# A nanobody interface on the toxin subunit of a toxin-antitoxin system

The surface covered by the binder comprises a helical face, neighbouring β-strands and adjoining loops, with nonpolar and acidic side chains lying close together. It belongs to the toxin subunit of a toxin-antitoxin system from the Bacteroidota/Chlorobiota group, and the binder is a 119-residue nanobody. All structures and binding effects described here come from computation and are not experimental observations.

Target sequence: MQNLNKENIIEFIRKNKTFLHDKYGVLSIGLMGSYARGEQTAESDIDLMVKFKEVDYSNLVKLTTFLEEKFESKIDIIIDNKYLSKKFRELNENDTINA

Starting nanobody: QVQLVESGGGLVQPGGSLRLSCAASGSGFGIAFAGWYRQAPGEQRESVASMENPDNIDYADSVKGRFTISRDNAKNTVALQMNSLKPEDTAVYYCHALIRRGFRYRLYWGQGTQVTVSS

Co-folded model of the target and the binder:
Amino acid sequence: MQNLNKENIIEFIRKNKTFLHDKYGVLSIGLMGSYARGEQTAESDIDLMVKFKEVDYSNLVKLTTFLEEKFESKIDIIIDNKYLSKKFRELNENDTINA
Amino acid sequence: QVQLVESGGGLVQPGGSLRLSCAASGSGFGIAFAGWYRQAPGEQRESVASMENPDNIDYADSVKGRFTISRDNAKNTVALQMNSLKPEDTAVYYCHALIRRGFRYRLYWGQGTQVTVSS
Repeated sequence: MQNLNKENIIEFIRKNKTFLHDKYGVLSIGLMGSYARGEQTAESDIDLMVKFKEVDYSNLVKLTTFLEEKFESKIDIIIDNKYLSKKFRELNENDTINA
Repeated sequence: QVQLVESGGGLVQPGGSLRLSCAASGSGFGIAFAGWYRQAPGEQRESVASMENPDNIDYADSVKGRFTISRDNAKNTVALQMNSLKPEDTAVYYCHALIRRGFRYRLYWGQGTQVTVSS
């Protein structure tokens, strides 16, 4: 995908919600980091907070591979589960865009 | 920056054995999941073996009983022991690892190593 920004990343995720849920067990995705702030460069990674139905590293690998191929950018995943600290959520909540 | 480096590929006769190794360079990270994919000319890439821990390992049906994946967490290495090799196993073998730093996960791939099974 060319000329990535927060709008087209979010649009792609929203359009593909059913596929991501059925294929990879994704319940929700939030965009974080430089893309969420509109401060990205051509070298910026895409930071995603993902809640899964069940944490399965095989599905995390498959999801990451799919998104890296689609966006042609490196993907960092933060798993949104009970182990994610409350401080981390609070520090990032104002900059997170839920798809 | 983490880098995955494969070794151990080469030419071997049918029925022979090879041991592939994949080393993850760097520090300050954990390996959450690792595995091996392969791709033969004109074919799609397929998963061969993958491992979260010694109790959670998956193999492609075509390699079960012949290939064994293992990890050495102290050395950050992943190995694939390949026994009873067949011409059909000829492919480029790619190491991959899901690397965790703090709360972040990122997927890395090696450059690939050629395995050729031929008389």

Residues are numbered sequentially along each chain, without an antibody numbering scheme. Each trial mutates the reference, meaning the best design so far, and is compared with it.

## 1. F33N

F33N likely favors complex formation. In CDR1 of the binder, Phe33 lies against the target's helical residues Tyr57, Ser58 and Val61. The smaller, polar Asn33 reaches only Val61, while the binder's His96 gains contact with Val61 and its Trp109 with target Thr65. Removing the ring may let the nanobody settle differently on the helix, although the contacts do not establish the cause. This variant becomes the reference.

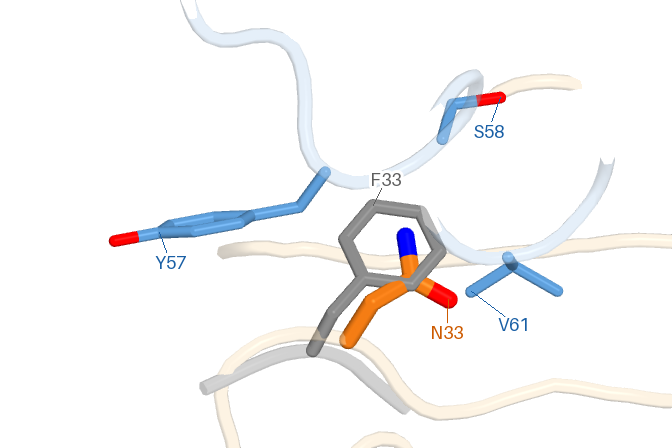
F33N beside target Tyr57, Ser58 and Val61, with the old side chain gray, the new one orange and target residues blue, as in all close-ups. Dashes in these pictures mark polar contacts in a single prediction; the text follows the consensus of the predictions, so the two can differ.

## 2. F103Y

When F103Y is made in this binder, predicted binding stays put. Phe103, in CDR3, touches target Leu84 and Ser85. Tyrosine keeps Leu84, reaches Phe88 and forms hydrogen bonds with Ser85, including its backbone. These bonds may merely replace those the same groups would make with water. The reference is unchanged.

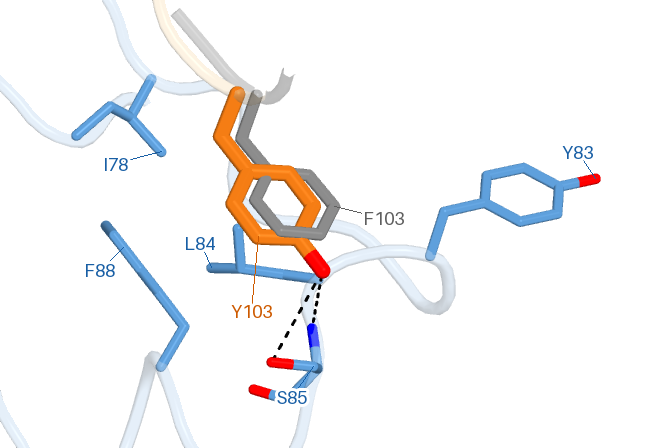
F103Y with target Ile78, Tyr83, Leu84, Ser85 and Phe88.

## 3. L98Q and Y105K

Checked in silico, L98Q with Y105K looks like a severe downgrade. In the reference, CDR3 residue Leu98 rests against target Tyr57, Leu60 and Val61. Binder Tyr105 contacts Tyr57, Leu60 and Ile79, hydrogen-bonds to Tyr57, and pairs its backbone with that of Ile77.

The variant cannot be placed reliably on the target, so its contacts are unknown. An amide and a charged amine plausibly suit this nonpolar patch poorly, but their effects cannot be separated. Both mutations are discarded.

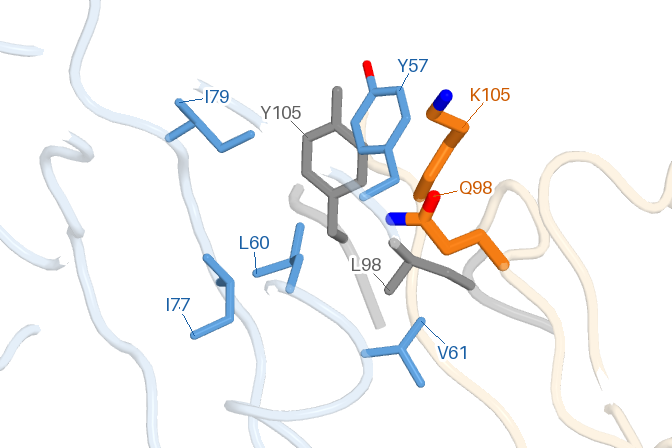
L98Q and Y105K laid onto the earlier design's pose, with target Tyr57, Leu60, Val61, Ile77 and Ile79.

## 4. F103T

Relative to the reference, F103T does essentially nothing to modelled binding. The short, branched threonine retains target Leu84 and gives up Ser85. An aromatic ring therefore appears dispensable at this CDR3 position. Phe103 stays in the reference.

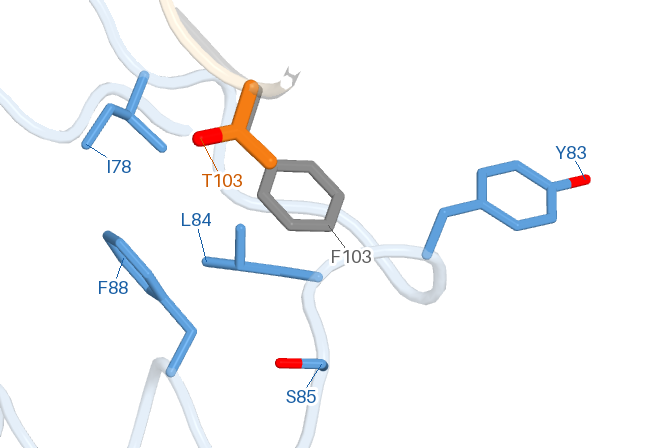
F103T near target Ile78, Tyr83, Leu84, Ser85 and Phe88.

## 5. L98W and F103Q

With L98W and F103Q, the nanobody is predicted to bind far more loosely. Trp98 keeps target Tyr57 and Leu60 but exchanges Val61 for Thr64 and Ile77. Gln103 keeps Leu84 and exchanges Ser85 for Phe88. The surroundings also shift: binder Ala32 and Glu52 lose Tyr57, Asn33 moves from Val61 to Tyr57, and Trp109 meets Val61.

Since position 103 has tolerated other side chains, the likelier explanation is that the large indole at 98 displaces the binder along the helix. Neither mutation is tested alone, however, and neither is kept.

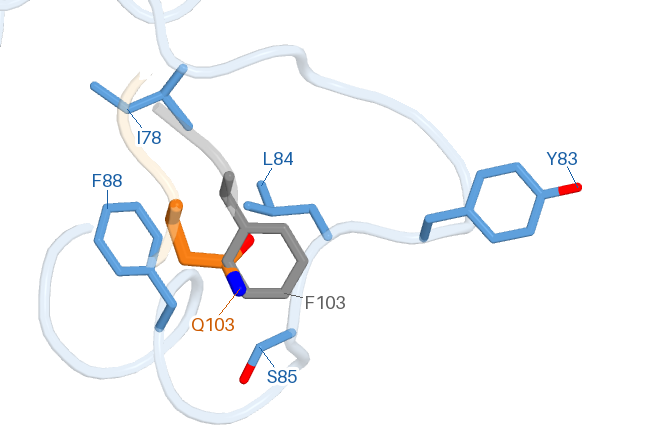
F103Q with target Ile78, Tyr83, Leu84, Ser85 and Phe88.

## 6. Y105R

Y105R is a predicted regression from the reference. Arginine preserves the hydrogen bond to target Tyr57, the backbone pairing with Ile77 and the contact with Ile79. It loses the ring's packing against Tyr57 and Leu60, although binder Asn33 now touches Tyr57. The hydrogen bonds are thus insufficient by themselves, and a flexible, charged chain probably fills this nonpolar site less well than a ring. Tyr105 is retained.

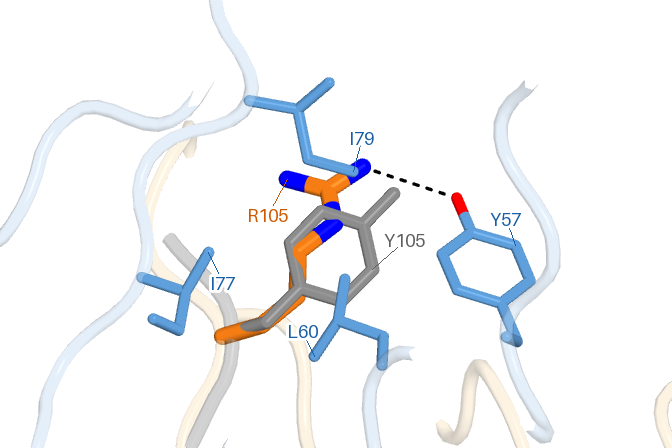
Y105R among target Tyr57, Leu60, Ile77 and Ile79.

## 7. Y105W and L107M

Together, Y105W and L107M likely disfavor complex formation. Trp105 keeps the backbone pairing and the packing against target Tyr57, Leu60 and Ile79. It adds side-chain contact with Ile77 but loses the hydrogen bond to Tyr57. Further along CDR3, Met107 touches target Val61 and Thr64 just as leucine does. The indole may be too bulky for its site, though a cost from the more flexible methionine cannot be excluded. The pair is dropped.

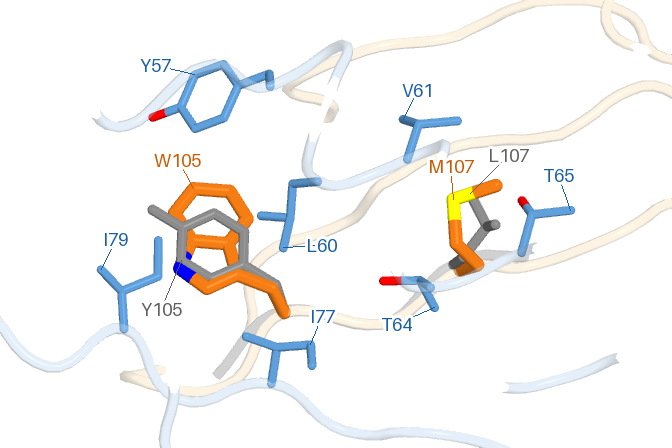
Y105W and L107M with target Tyr57, Leu60, Val61, Thr64, Thr65, Ile77 and Ile79.

## 8. A32K and E52D

When A32K and E52D are made together, predicted binding goes up. Position 32 in CDR1 and position 52 in CDR2 both touch target Tyr57 before and after mutation, and the acid at 52 remains near the like-charged target Asp56.

The unchanged contacts do not explain the gain. Lysine could offset some local negative charge, and the shorter aspartate could sit more comfortably, but neither mutation can be credited alone. Both join F33N in the new reference.

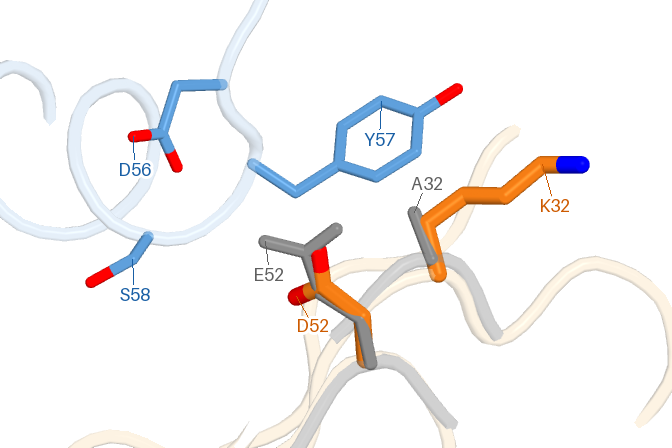
A32K and E52D beside target Asp56, Tyr57 and Ser58.

## 9. G30D

In silico, G30D looks like a neutral exchange. Neither glycine nor aspartate at this CDR1 position makes lasting contact with the target, which is consistent with the added charge having little effect. The mutation is not carried forward.

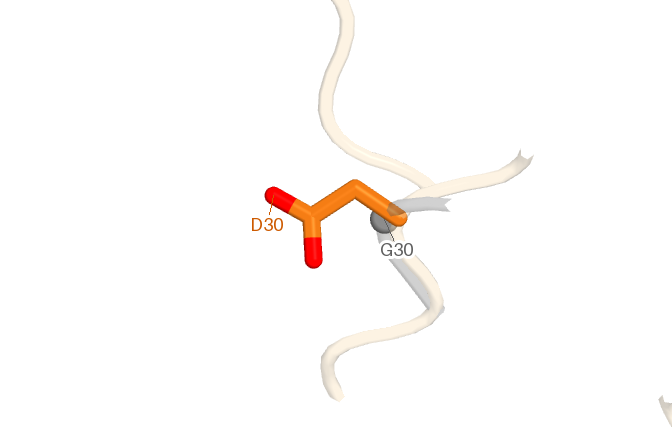
G30D, with no target residue close enough to be drawn.

## 10. F103V

The modelled effect of F103V on binding is negligible. In the current reference, Phe103 contacts target Leu84 and Phe88. Valine keeps both and adds Ile78, while binder Arg104 gains contact with target Asp76. As with threonine, a small side chain seems to serve as well as the ring. The reference stands.

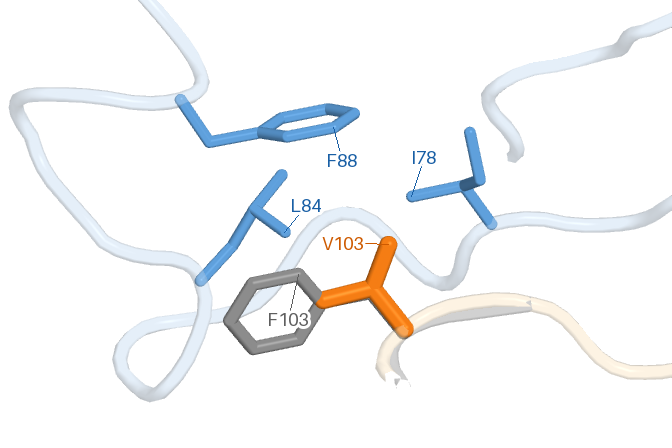
F103V with target Ile78, Leu84 and Phe88.

## 11. L107V

The L107V variant is predicted to bind much like the reference. Although shorter, valine still reaches Val61 and Thr64 on the target helix. Elsewhere, binder Trp109 loses a hydrogen bond to target Glu68, Asp52 moves away from the repulsive target Asp56, and Arg104 touches target Asp76. These changes may offset one another or simply matter little. Leu107 stays.

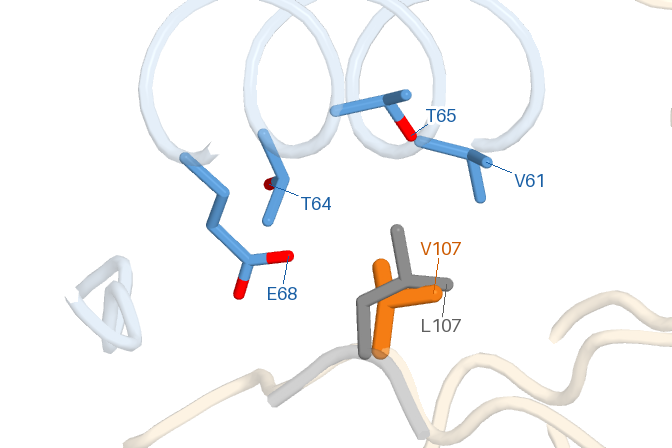
L107V against target Val61, Thr64, Thr65 and Glu68.

## 12. R104I

R104I brings no appreciable predicted change from the reference. Arg104, in CDR3, forms a salt bridge with target Asp47 and lies against Ile78. Isoleucine gives up the bridge, keeps Ile78 and touches Asp76. Either the charge pair contributes little or nonpolar contact with the strand compensates for it. The mutation is not adopted.

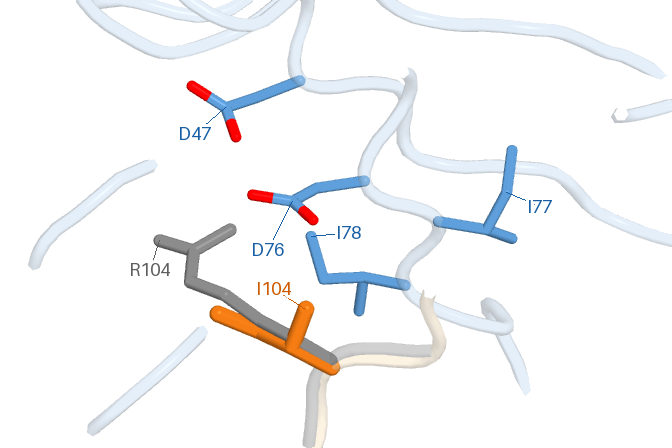
R104I near target Asp47, Asp76, Ile77 and Ile78.

## 13. R106L

R106L likely disfavors complex formation. Arg106, also in CDR3, forms salt bridges with target Asp45 and Asp76, whereas leucine merely touches Asp76. The loss probably reflects two carboxylates left without their positive partner, one of them now beside a hydrocarbon. Comparison with position 104 shows that nearby salt bridges need not have equal value. Arg106 is kept.

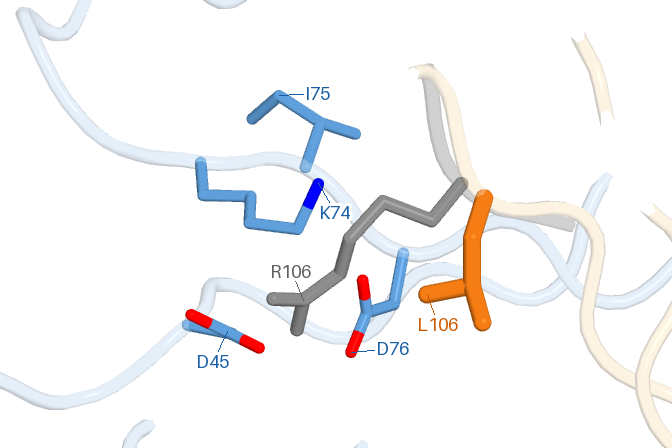
R106L with target Asp45, Lys74, Ile75 and Asp76.

## 14. Y105H

With Y105H in place, computed binding holds steady. Histidine loses both the packing and the hydrogen bond with target Tyr57, but keeps Leu60, Ile79 and the backbone pairing with Ile77. It also lies against Ile77 and makes a further hydrogen bond to its backbone. Binder Asn33 picks up Tyr57, and Arg104 touches target Asp76.

The hydrogen bond to Tyr57 is therefore replaceable. Taken with the earlier variants, this suggests that the site prefers a ring of moderate size that reaches Leu60. The reference retains tyrosine.

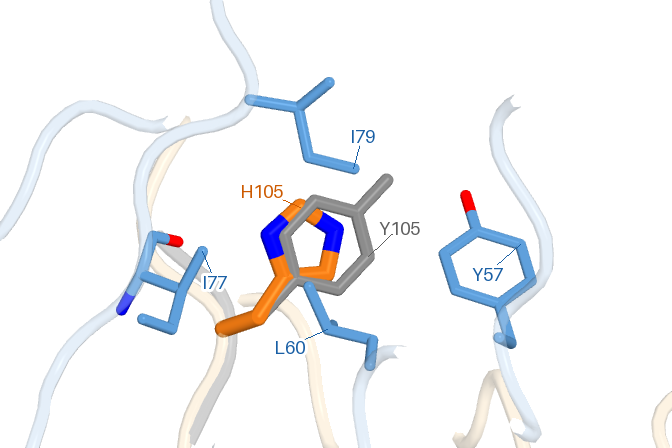
Y105H among target Tyr57, Leu60, Ile77 and Ile79.

## 15. N33R

Assessed in silico, N33R looks like an even trade. Asn33 touches only target Val61, while arginine also reaches Tyr57 and Ser58, as the original phenylalanine does. However, binder Asp58 loses its salt bridge with target Lys62, framework Tyr37 leaves target Thr65, and Arg106 approaches the like-charged target Lys74. Binder Asp52 also draws away from target Asp56. Wider contact at position 33 thus brings no net benefit, and Asn33 remains.

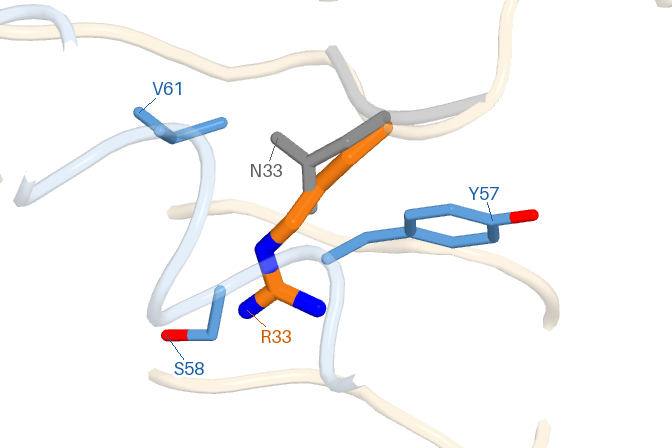
N33R beside target Tyr57, Ser58 and Val61.

## 16. L107K

Compared with the reference, L107K makes essentially no difference to predicted binding. Lysine maintains contact with target Val61 and Thr64, extends to Thr65 and forms a salt bridge with Glu68. Binder Asn33 also gains Tyr57, and binder Gln44 hydrogen-bonds to target Glu69. The hydrocarbon stem of lysine may stand in for leucine, while the cost of shedding water may cancel the value of the new polar interactions. The reference is unchanged.

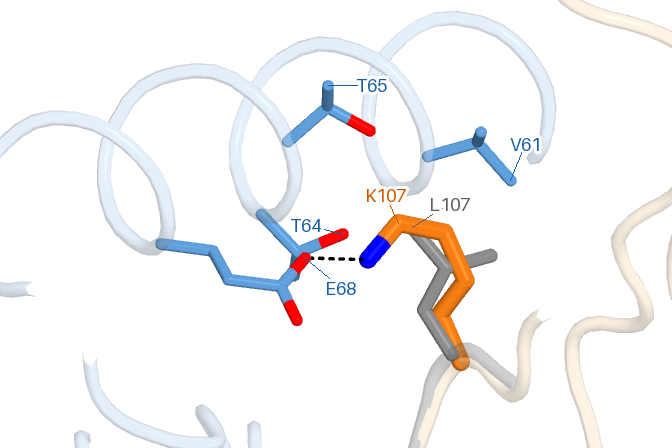
L107K along target Val61, Thr64, Thr65 and Glu68.

## 17. R104I and L107V

Carrying both R104I and L107V, the nanobody is expected to bind about as well as the reference. Ile104 again trades the salt bridge with target Asp47 for contact with Asp76 while keeping Ile78. Val107 preserves Val61 and Thor64's side of the helix in the same way as leucine, and binder Asn33 gains target Tyr57. These individually neutral mutations remain neutral together, and neither is adopted.

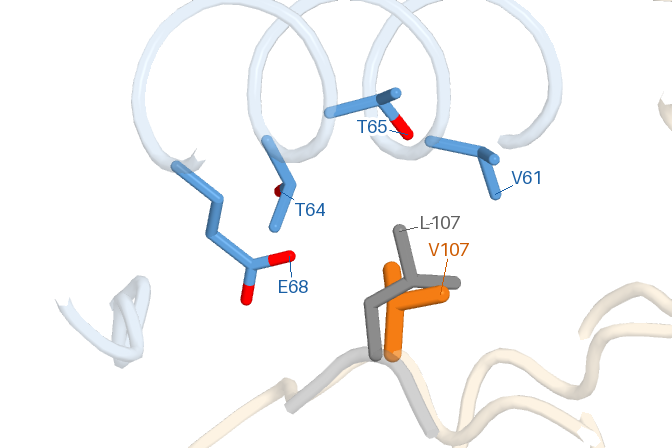
L107V with target Val61, Thr64, Thr65 and Glu68.

## The best design and what the target favors

The best design is the reference from trial 8, carrying A32K, F33N and E52D. It is predicted to bind better than the starting nanobody, and its interface is modelled with confidence.

Final nanobody: QVQLVESGGGLVQPGGSLRLSCAASGSGFGIKNAGWYRQAPGEQRESVASMDNPDNIDYADSVKGRFTISRDNAKNTVALQMNSLKPEDTAVYYCHALIRRGFRYRLYWGQGTQVTVSS

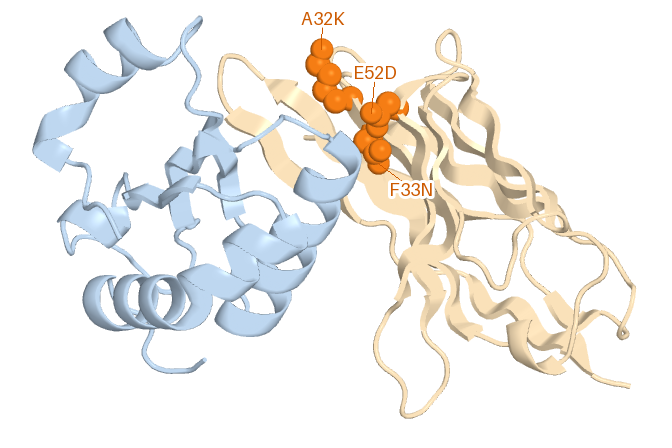
The whole final complex, with the target pale blue, the binder pale orange and the side chains that differ from the start as orange spheres.

The predictions favor a CDR3 that covers the target's nonpolar patch of Tyr57, Leu60, Val61 and Ile79 while pairing its backbone with Ile77. Leucine is the best-supported choice at binder position 98, although its replacements are tested only alongside other mutations. Position 105 favors a moderately sized ring, tyrosine or histidine, and position 106 favors arginine facing target Asp45 and Asp76. Near target Tyr57 and Val61, a polar residue at binder position 33 fares better than phenylalanine, and Lys32 with Asp52 is favored as a pair.

Other binder positions are permissive: 103 accepts aromatic or small branched residues, 104 arginine or isoleucine, and 107 leucine, valine or lysine. Additional contacts there bring no predicted gain. The changes to avoid are arginine at 105, leucine in place of Arg106 and, on the less direct evidence of paired mutations, glutamine or tryptophan at 98 and lysine or tryptophan at 105.